# Editing a nanobody against methenyltetrahydrofolate cyclohydrolase

Our target is methenyltetrahydrofolate cyclohydrolase, an enzyme of folate metabolism, from the Halobacteroidaceae. The site we are looking at is a largely helical surface bordered by loops.

Here is the target sequence: MIEEEKIGKFLDDFASDKHTPGGGSAAALSGALGAASTCMVASLTVGKDDYADVKEKMEELIADTTELKDDYLELVDKDMEVFNDFMEALKLPKETEEEKEKRAEALKEASIEATEVPFAMAKKSLEVLKQALIAAKKGNIQAVSDAGVGAIEAWAALEAAELNVNINLASMNNEEYVAKKRQEMKELKEEAKELKEEVLEITNEKIG

And here is the starting nanobody, 112 residues long: EVQLVESGGGLVQAGGSLRLSCVASGIKRLLLLMAWYRQPPGNERDWVATIYRYSTSYADSVKGRFTVSRDNAKNTLYLQMNSLEPEDTATYYCWDPISDIWGQGTLVTVSS

Predicted structure:
């Protein structure tokens, strides 16, 4: 479980020639940092008299960003499991036409999963950006830079996840799925870019 | 369409080494997932090794003796076979699981 790993050991392994962790792990951890930074803003806002009017909203933000942070950590583990799914599919019987068809379907499903895991990371980055916007607008002014940090980390997670989506799409023999996923990623990224720019504009204005 | 051509097979004494190559042509996508299989005389094809991106897996019978690798610039998959045993005698095939395309095979014979 990635959440029990020491940061130093993870980084040493990531920087090595070891097969894991890889770029998908980096994307998910950036997203977790984005969620955590956004959560920090809400945590520093709730319970302050000056912010009593936004207390319930900040409690919701804490809950939502905590879930997003934990989801990202789970996605690190899921990204590592994709290789095992390919291995299990390759071990299926292949001698009859029926067996060949079942194995081909299992491989197709594993290829889709390999793409959907990093795509889920990108989708969660959009949600973090939405939360960071609320934090920047309504959160404790003394922590507004951490809303900006949250947006930057979520955007980095999205772009890193997009690369992992694209490398898997480039390997597929499934034109309809590839075309659909590329369009979904484009739309997601366009919305996320607008949110990121708005968060940073608000953050920088409030800093002065 | 992807076409796969294996080479590098031959006769080798037990304890020896061979390096098999699988050259891919007609590539219109990245070949992230590739595999090696072997067919001993009179037997079914058995899984040997798989490479997915930079991750590899091996059948227990070849772990520590065989290494799969590739040269993306040459679109070539390799199987380095060390410490060969007579039981490794087989026709070796490379396979693109996504397209279900096999090579023609290359014969490896390991003598006592």
């Amino acid at each position: 479980m990635i959440e029990e790993e020491k940061i130093g050991k993870f980084l040493d392994d990531f920087a090595s020639d070891k097969h894991t962790p890889g770029g998908g792990s980096a994307a998910a951890l950036s997203g977790a940092l984005g969620a955590a930074s956004t959560c920090m803003v809400a945590s520093l806002t709730v319970g302050k008299d000056d912010y009593a009017d936004v207390k319930e909203k900040m409690e919701e933000l804490i809950a939502d960003t905590t879930e997003l942070k934990d989801d990202y950590l789970e996605l690190v583990d899921k990204d590592m499991e994709v290789f095992n799914d390919f291995m299990e599919a390759l071990k299926l019987p292949k001698e009859t036409e029926e067996e060949k068809e079942k194995r081909a379907e299992a491989l197709k499903e594993a290829s889709i999963e390999a793409t959907e895991v990093p795509f889920a990371m990108a989708k969660k980055s959009l949600e973090v950006l939405k939360q960071a916007l609320i934090a920047a607008k309504k959160g404790n002014i003394q922590a507004v830079s951490d809303a900006g940090v949250g947006a930057i980390e979520a955007w980095a997670a999205l772009e890193a996840a997009e690369l992992n989506v694209n490398i898997n799409l480039a390997s597929m023999n499934n034109e309809e799925y590839v075309a659909k996923k590329r369009q979904e990623m484009k739309e997601l990224k366009e919305e996320a870019k607008e949110l990121k720019e708005e968060v940073l504009e608000i953050t920088n204005e409030k800093i002065g | 369409e992807v076409q796969l051509v294996e080479s590098g097979g031959g006769l080798v004494q037990a304890g020896g080494s061979l390096r098999l190559s699988c050259v891919a042509s007609g590539i219109k996508r990245l070949l992230l997932l590739m595999a090696w299989y072997r067919q001993p005389p009179g037997n079914e094809r058995d899984w040997v090794a798989t490479i997915y991106r930079y991750s590899t897996s091996y059948a227990d019978s070849v772990k520590g003796r065989f290494t799969v690798s590739r040269d993306n610039a040459k679109n070539t998959l390799y199987l380095q076979m060390n410490s060969l045993e007579p039981e490794d005698t087989a026709t070796y095939y490379c396979w693109d699981p996504i397209s279900d395309i096999w090579g023609q095979g290359t014969l490896v014979t390991v003598s006592s």

We number residues sequentially along each chain, without an antibody numbering scheme. All the structures and binding effects we discuss come from computation, and none has been measured.

Each mutant carries one edit to the binder and is compared with the best design so far. At the outset, that is the starting nanobody, which the model cannot place on the target with confidence.

## Tyr52 to Arg

We begin in CDR2 with Tyr52 to Arg, and the mutant scores below the starting design. An aromatic ring gives way to a flexible, positively charged chain. Neither version has a reliable position on the target, so we have no contacts to explain the drop.

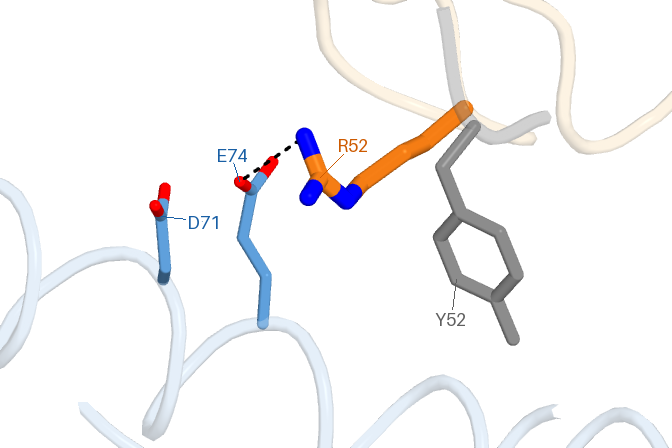
Tyr52 to Arg near target Asp71 and Glu74, with the old binder laid onto the new pose; in the close-ups, the old side chain is gray, the new one orange and target residues blue. The close-ups each come from a single predicted structure, whose polar contacts are dashed; the discussion ignores those that don't recur across predictions.

## Leu32 to Gly

With Leu32 to Gly, in CDR1, predicted affinity decreases. Glycine removes a hydrophobic side chain and loosens the backbone. Either could matter, but the placement remains too uncertain to tell.

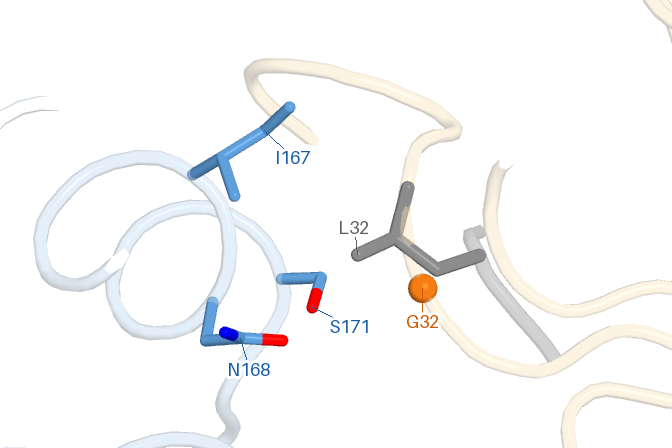
Leu32 to Gly, with target Ile167, Asn168 and Ser171.

## Leu32 to Met

At the same position, Leu32 to Met also scores below the start. Methionine is hydrophobic like leucine, but unbranched and more flexible. Hydrophobicity alone may not be enough, though we still have no dependable interface to inspect.

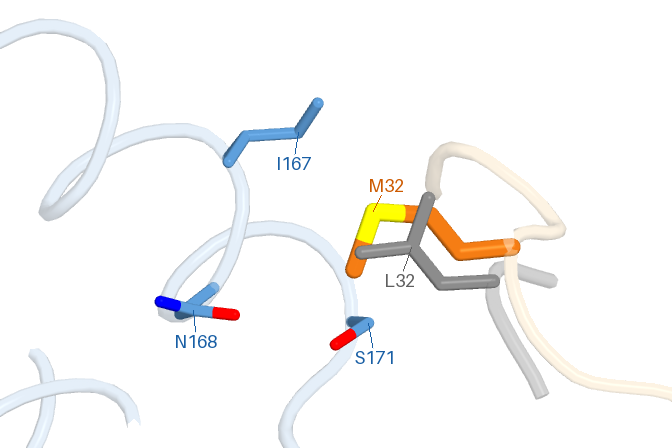
Leu32 to Met, beside target Ile167, Asn168 and Ser171.

## Pro97 to Asp

Moving to CDR3, we change Pro97 to Asp, and predicted affinity falls. The loop trades a rigid, nonpolar ring for a negative charge. How this mutant would dock is unresolved, and so is the cause.

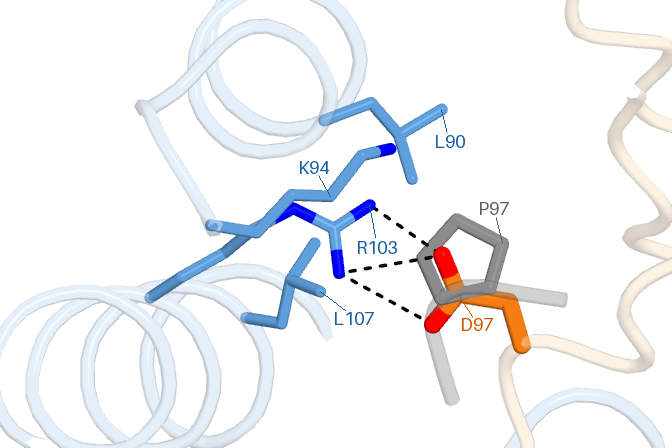
Pro97 to Asp, with target Leu90, Lys94, Arg103 and Leu107.

## Leu32 to Phe

Back in CDR1, Leu32 to Phe scores below the starting design. The binder settles nowhere convincingly with this larger, flat side chain. Leucine has now outscored a smaller, a similarly sized and a bulkier replacement.

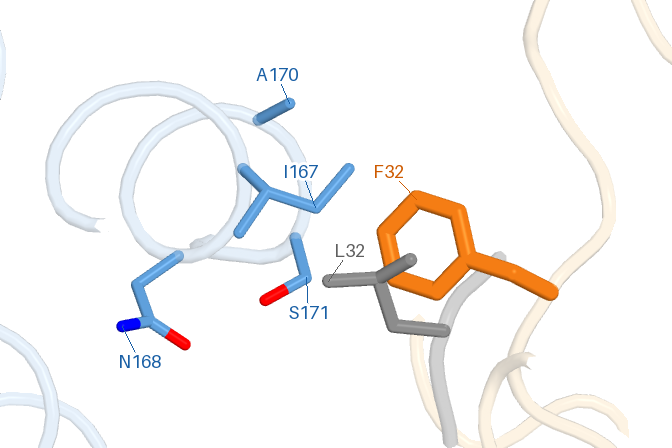
Leu32 to Phe, near target Ile167, Asn168, Ala170 and Ser171.

## Ser99 to Arg

Ser99 to Arg, in CDR3, lowers predicted affinity. A small polar residue becomes long and charged, again without a trustworthy complex to interpret. We keep the starting design.

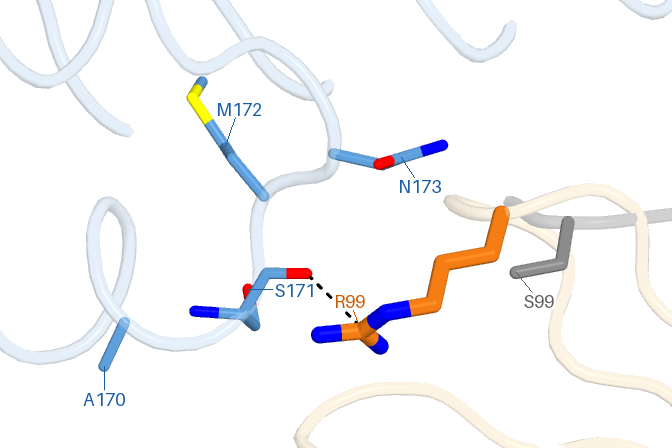
Ser99 to Arg, alongside target residues Ala170 to Asn173.

## Tyr54 to Lys

Next comes Tyr54 to Lys, in CDR2, and the mutant scores far above the start. For the first time, the binder takes up a well-defined position. Its Lys54 hydrogen-bonds to the backbone of target Lys18 and rests against target His19.

A slender lysine may suit this loop because it can lie along a ring while offering its amino group to a backbone carbonyl. We cannot say what the tyrosine was doing, since its placement was uncertain. We carry Lys54 forward in the best design so far.

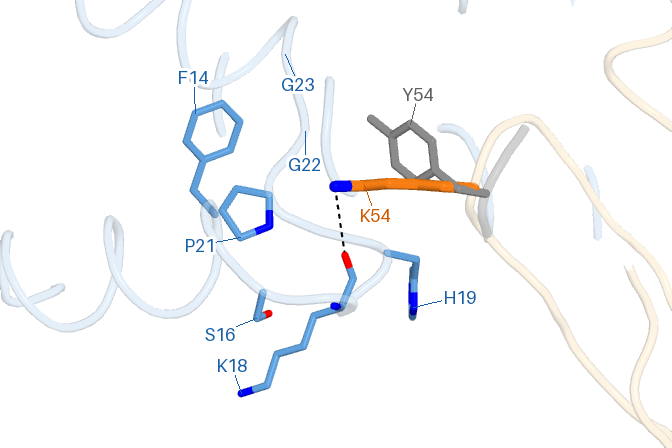
Tyr54 to Lys, with the target segment that includes Lys18, His19 and Pro21.

## Tyr52 to Arg, with Lys54 present

We return to Tyr52 to Arg in this new background, and predicted affinity decreases sharply. The binder's tyrosine lies against target Val82, Phe83 and Phe86 and forms a hydrogen bond with target Asn168. With arginine, the model loses confidence in the complex.

Tyrosine seems to do two jobs here, with a ring for the hydrophobic patch and a hydroxyl for its polar edge. Arginine would bring a charge into that patch, which may be why it fares poorly in both backgrounds.

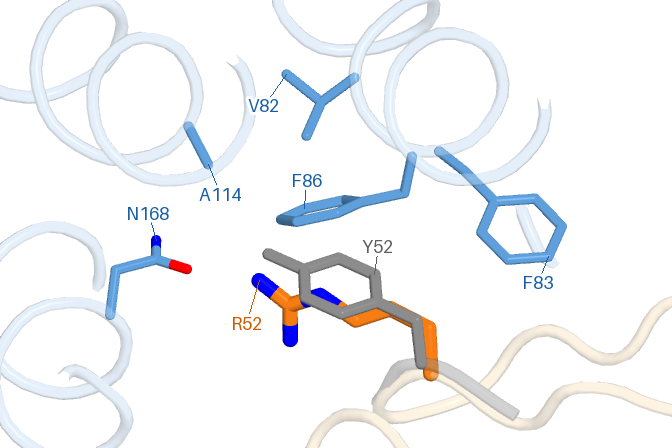
Tyr52 to Arg, with the mutant laid onto the earlier design's pose beside target Val82, Phe83, Phe86 and Asn168.

## Ser57 to Gly

Ser57 to Gly, also in CDR2, leaves predicted affinity about the same. Serine sits against target Phe83 and Met87, which glycine only grazes. Elsewhere, binder Pro97 gains contact with target Leu107. Those changes may offset each other, or the serine may simply contribute little. We keep Ser57.

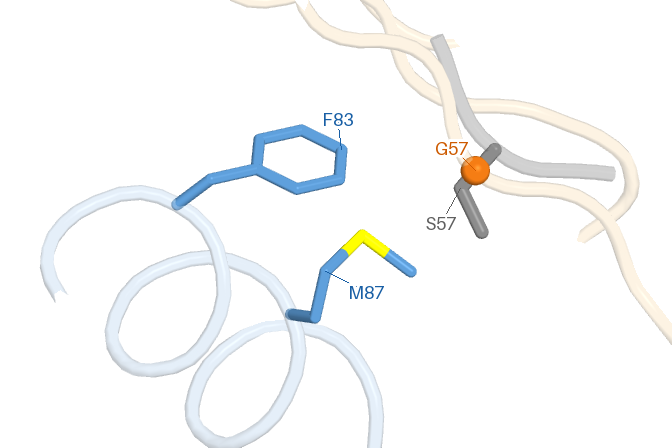
Ser57 to Gly, opposite target Phe83 and Met87.

## Arg53 to Tyr

When we change Arg53 to Tyr in CDR2, the modelled interface deteriorates badly. The binder's arginine makes a hydrogen bond to target Asn164, whereas the mutant has no reliable docking position. Tyrosine can donate a hydrogen bond too, but its rigid ring probably cannot reproduce arginine's reach and geometry.

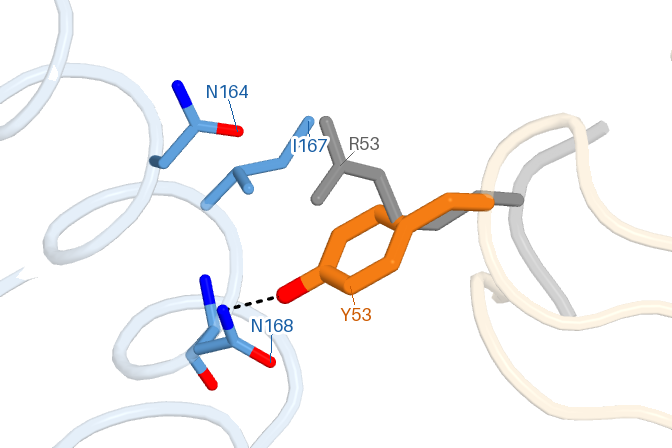
Arg53 to Tyr, with target Asn164, Ile167 and Asn168.

## Arg29 to Tyr

The same exchange in CDR1, Arg29 to Tyr, scores far below the best design so far. Binder Arg29 hydrogen-bonds to the backbone of target Ser171 and nestles against Ser171 and Asn173, where a helix runs into a loop. With tyrosine, the placement becomes doubtful. This polar corner appears to prefer a flexible hydrogen-bond donor to an aromatic ring.

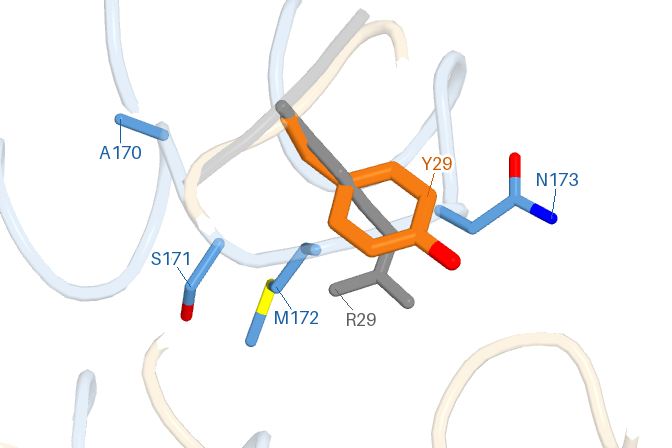
Arg29 to Tyr, facing target residues Ala170 to Asn173.

## Leu32 to Trp

Leu32 to Trp, in CDR1, brings a large decrease in predicted affinity. This time we can see the binder's leucine tucked against target Ile167 and Ser171, while the mutant cannot be positioned with confidence.

Tryptophan may be too bulky, but bulk cannot explain the earlier glycine and methionine results. Taken together, the replacements suggest that this spot needs leucine's particular size and branched shape.

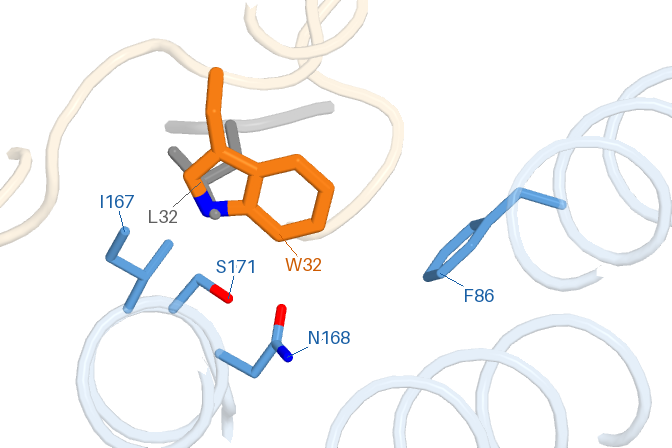
Leu32 to Trp, among target Phe86, Ile167, Asn168 and Ser171.

## Arg29 to Ser

With Arg29 to Ser, in CDR1, the modelled interface deteriorates steeply. The arrangement that holds the binder's arginine against target Ser171 and Asn173 is no longer reliably predicted. Serine is polar, but probably too short to reach the target backbone. Since tyrosine also scores poorly, the likely requirement is length and flexibility together with hydrogen bonding, and perhaps the positive charge.

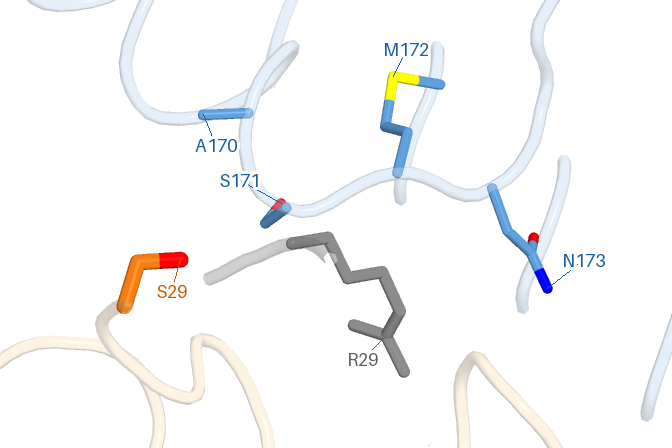
Arg29 to Ser, with the mutant laid onto the earlier design's pose near target Ser171 and Asn173.

## Trp95 to Phe

At the base of CDR3, we change Trp95 to Phe, and the modelled interface improves. Tryptophan presses against target Leu90 and Arg103, and the smaller phenylalanine only brushes them. Meanwhile, binder Tyr37, in the framework, gains a hydrogen bond to target Arg103, and binder Pro97 comes to rest on target Leu107.

The edited residue touches less, yet its neighbours touch more. A plausible reading is that the smaller ring lets the surrounding surfaces fit together better. Phe95 joins Lys54 in the best design so far.

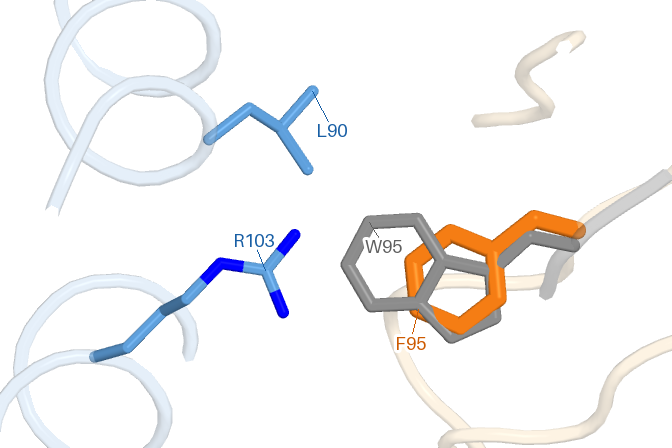
Trp95 to Phe, next to target Leu90 and Arg103.

## Ile98 to Glu

For Ile98 to Glu, in CDR3, predicted affinity increases greatly. Isoleucine makes only glancing contact with target Phe86, Ser111, Ser171 and Asn173. Glutamate instead lies along target Met172 and Asn173, and hydrogen-bonds with Asn173 through contacts involving both its own backbone and the target's. An acceptor-rich side chain probably suits this loop better than a hydrocarbon that finds little to hold.

Other binder residues adjust too. Arg29 gains a hydrogen bond to target Asn173, Leu32 meets target Asn168, and Glu44 meets target Glu95. Binder Thr50 loses contact with target Phe83, as does Tyr52 with target Val82. The benefit may therefore reflect a wider resettling. We keep Glu98.

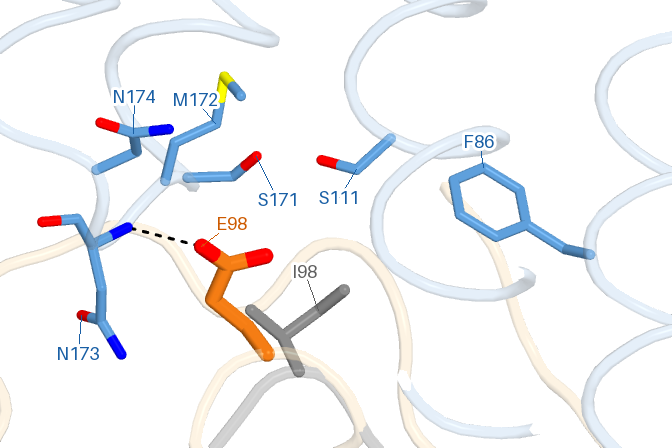
Ile98 to Glu, with target Phe86, Ser111 and residues Ser171 to Asn174.

## The resulting nanobody

The best design overall combines Tyr54 to Lys, Trp95 to Phe and Ile98 to Glu. It scores far above the start and has a confidently predicted interface.

Here is its sequence: EVQLVESGGGLVQAGGSLRLSCVASGIKRLLLLMAWYRQPPGNERDWVATIYRKSTSYADSVKGRFTVSRDNAKNTLYLQMNSLEPEDTATYYCFDPESDIWGQGTLVTVSS

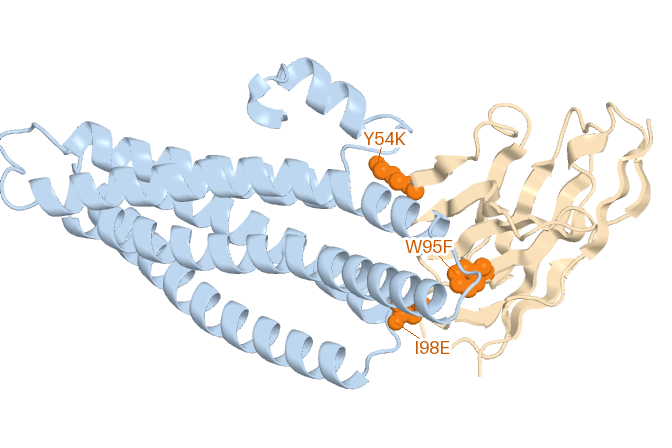
The whole final complex, with the target pale blue, the binder pale orange and the side chains that differ from the start as orange spheres.

## What this target wants from a binder

The predictions favor nonpolar contact across the target's helices. Binder Tyr52 covers target Phe83 and Phe86 while hydrogen-bonding to Asn168, and binder Leu32 fits against target Ile167, Asn168 and Ser171. In the final model, binder Phe95 and Pro97 share target Leu90 and Leu107, with phenylalanine preferred to the larger tryptophan. The framework participates too, through Tyr37 and Trp47, although neither is tested by an edit.

Around that core, the predictions favor long, flexible polar side chains. Binder Arg53 reaches target Asn164, while binder Arg29 and Glu98 engage the target stretch from Ser171 to Asn173. Binder Lys54 lies against target His19, though its hydrogen bond to the Lys18 backbone is absent from the final model. Position 57 tolerates either serine or glycine.

The predictions argue against tyrosine at binder positions 29, 53 and 54, serine at 29, arginine at 52, and every tested replacement for Leu32. They also disfavor aspartate at 97 and arginine at 99, although those comparisons lack a reliable structure. Overall, they favor closely fitted hydrophobic groups on the helices, surrounded by polar side chains long enough to reach their partners.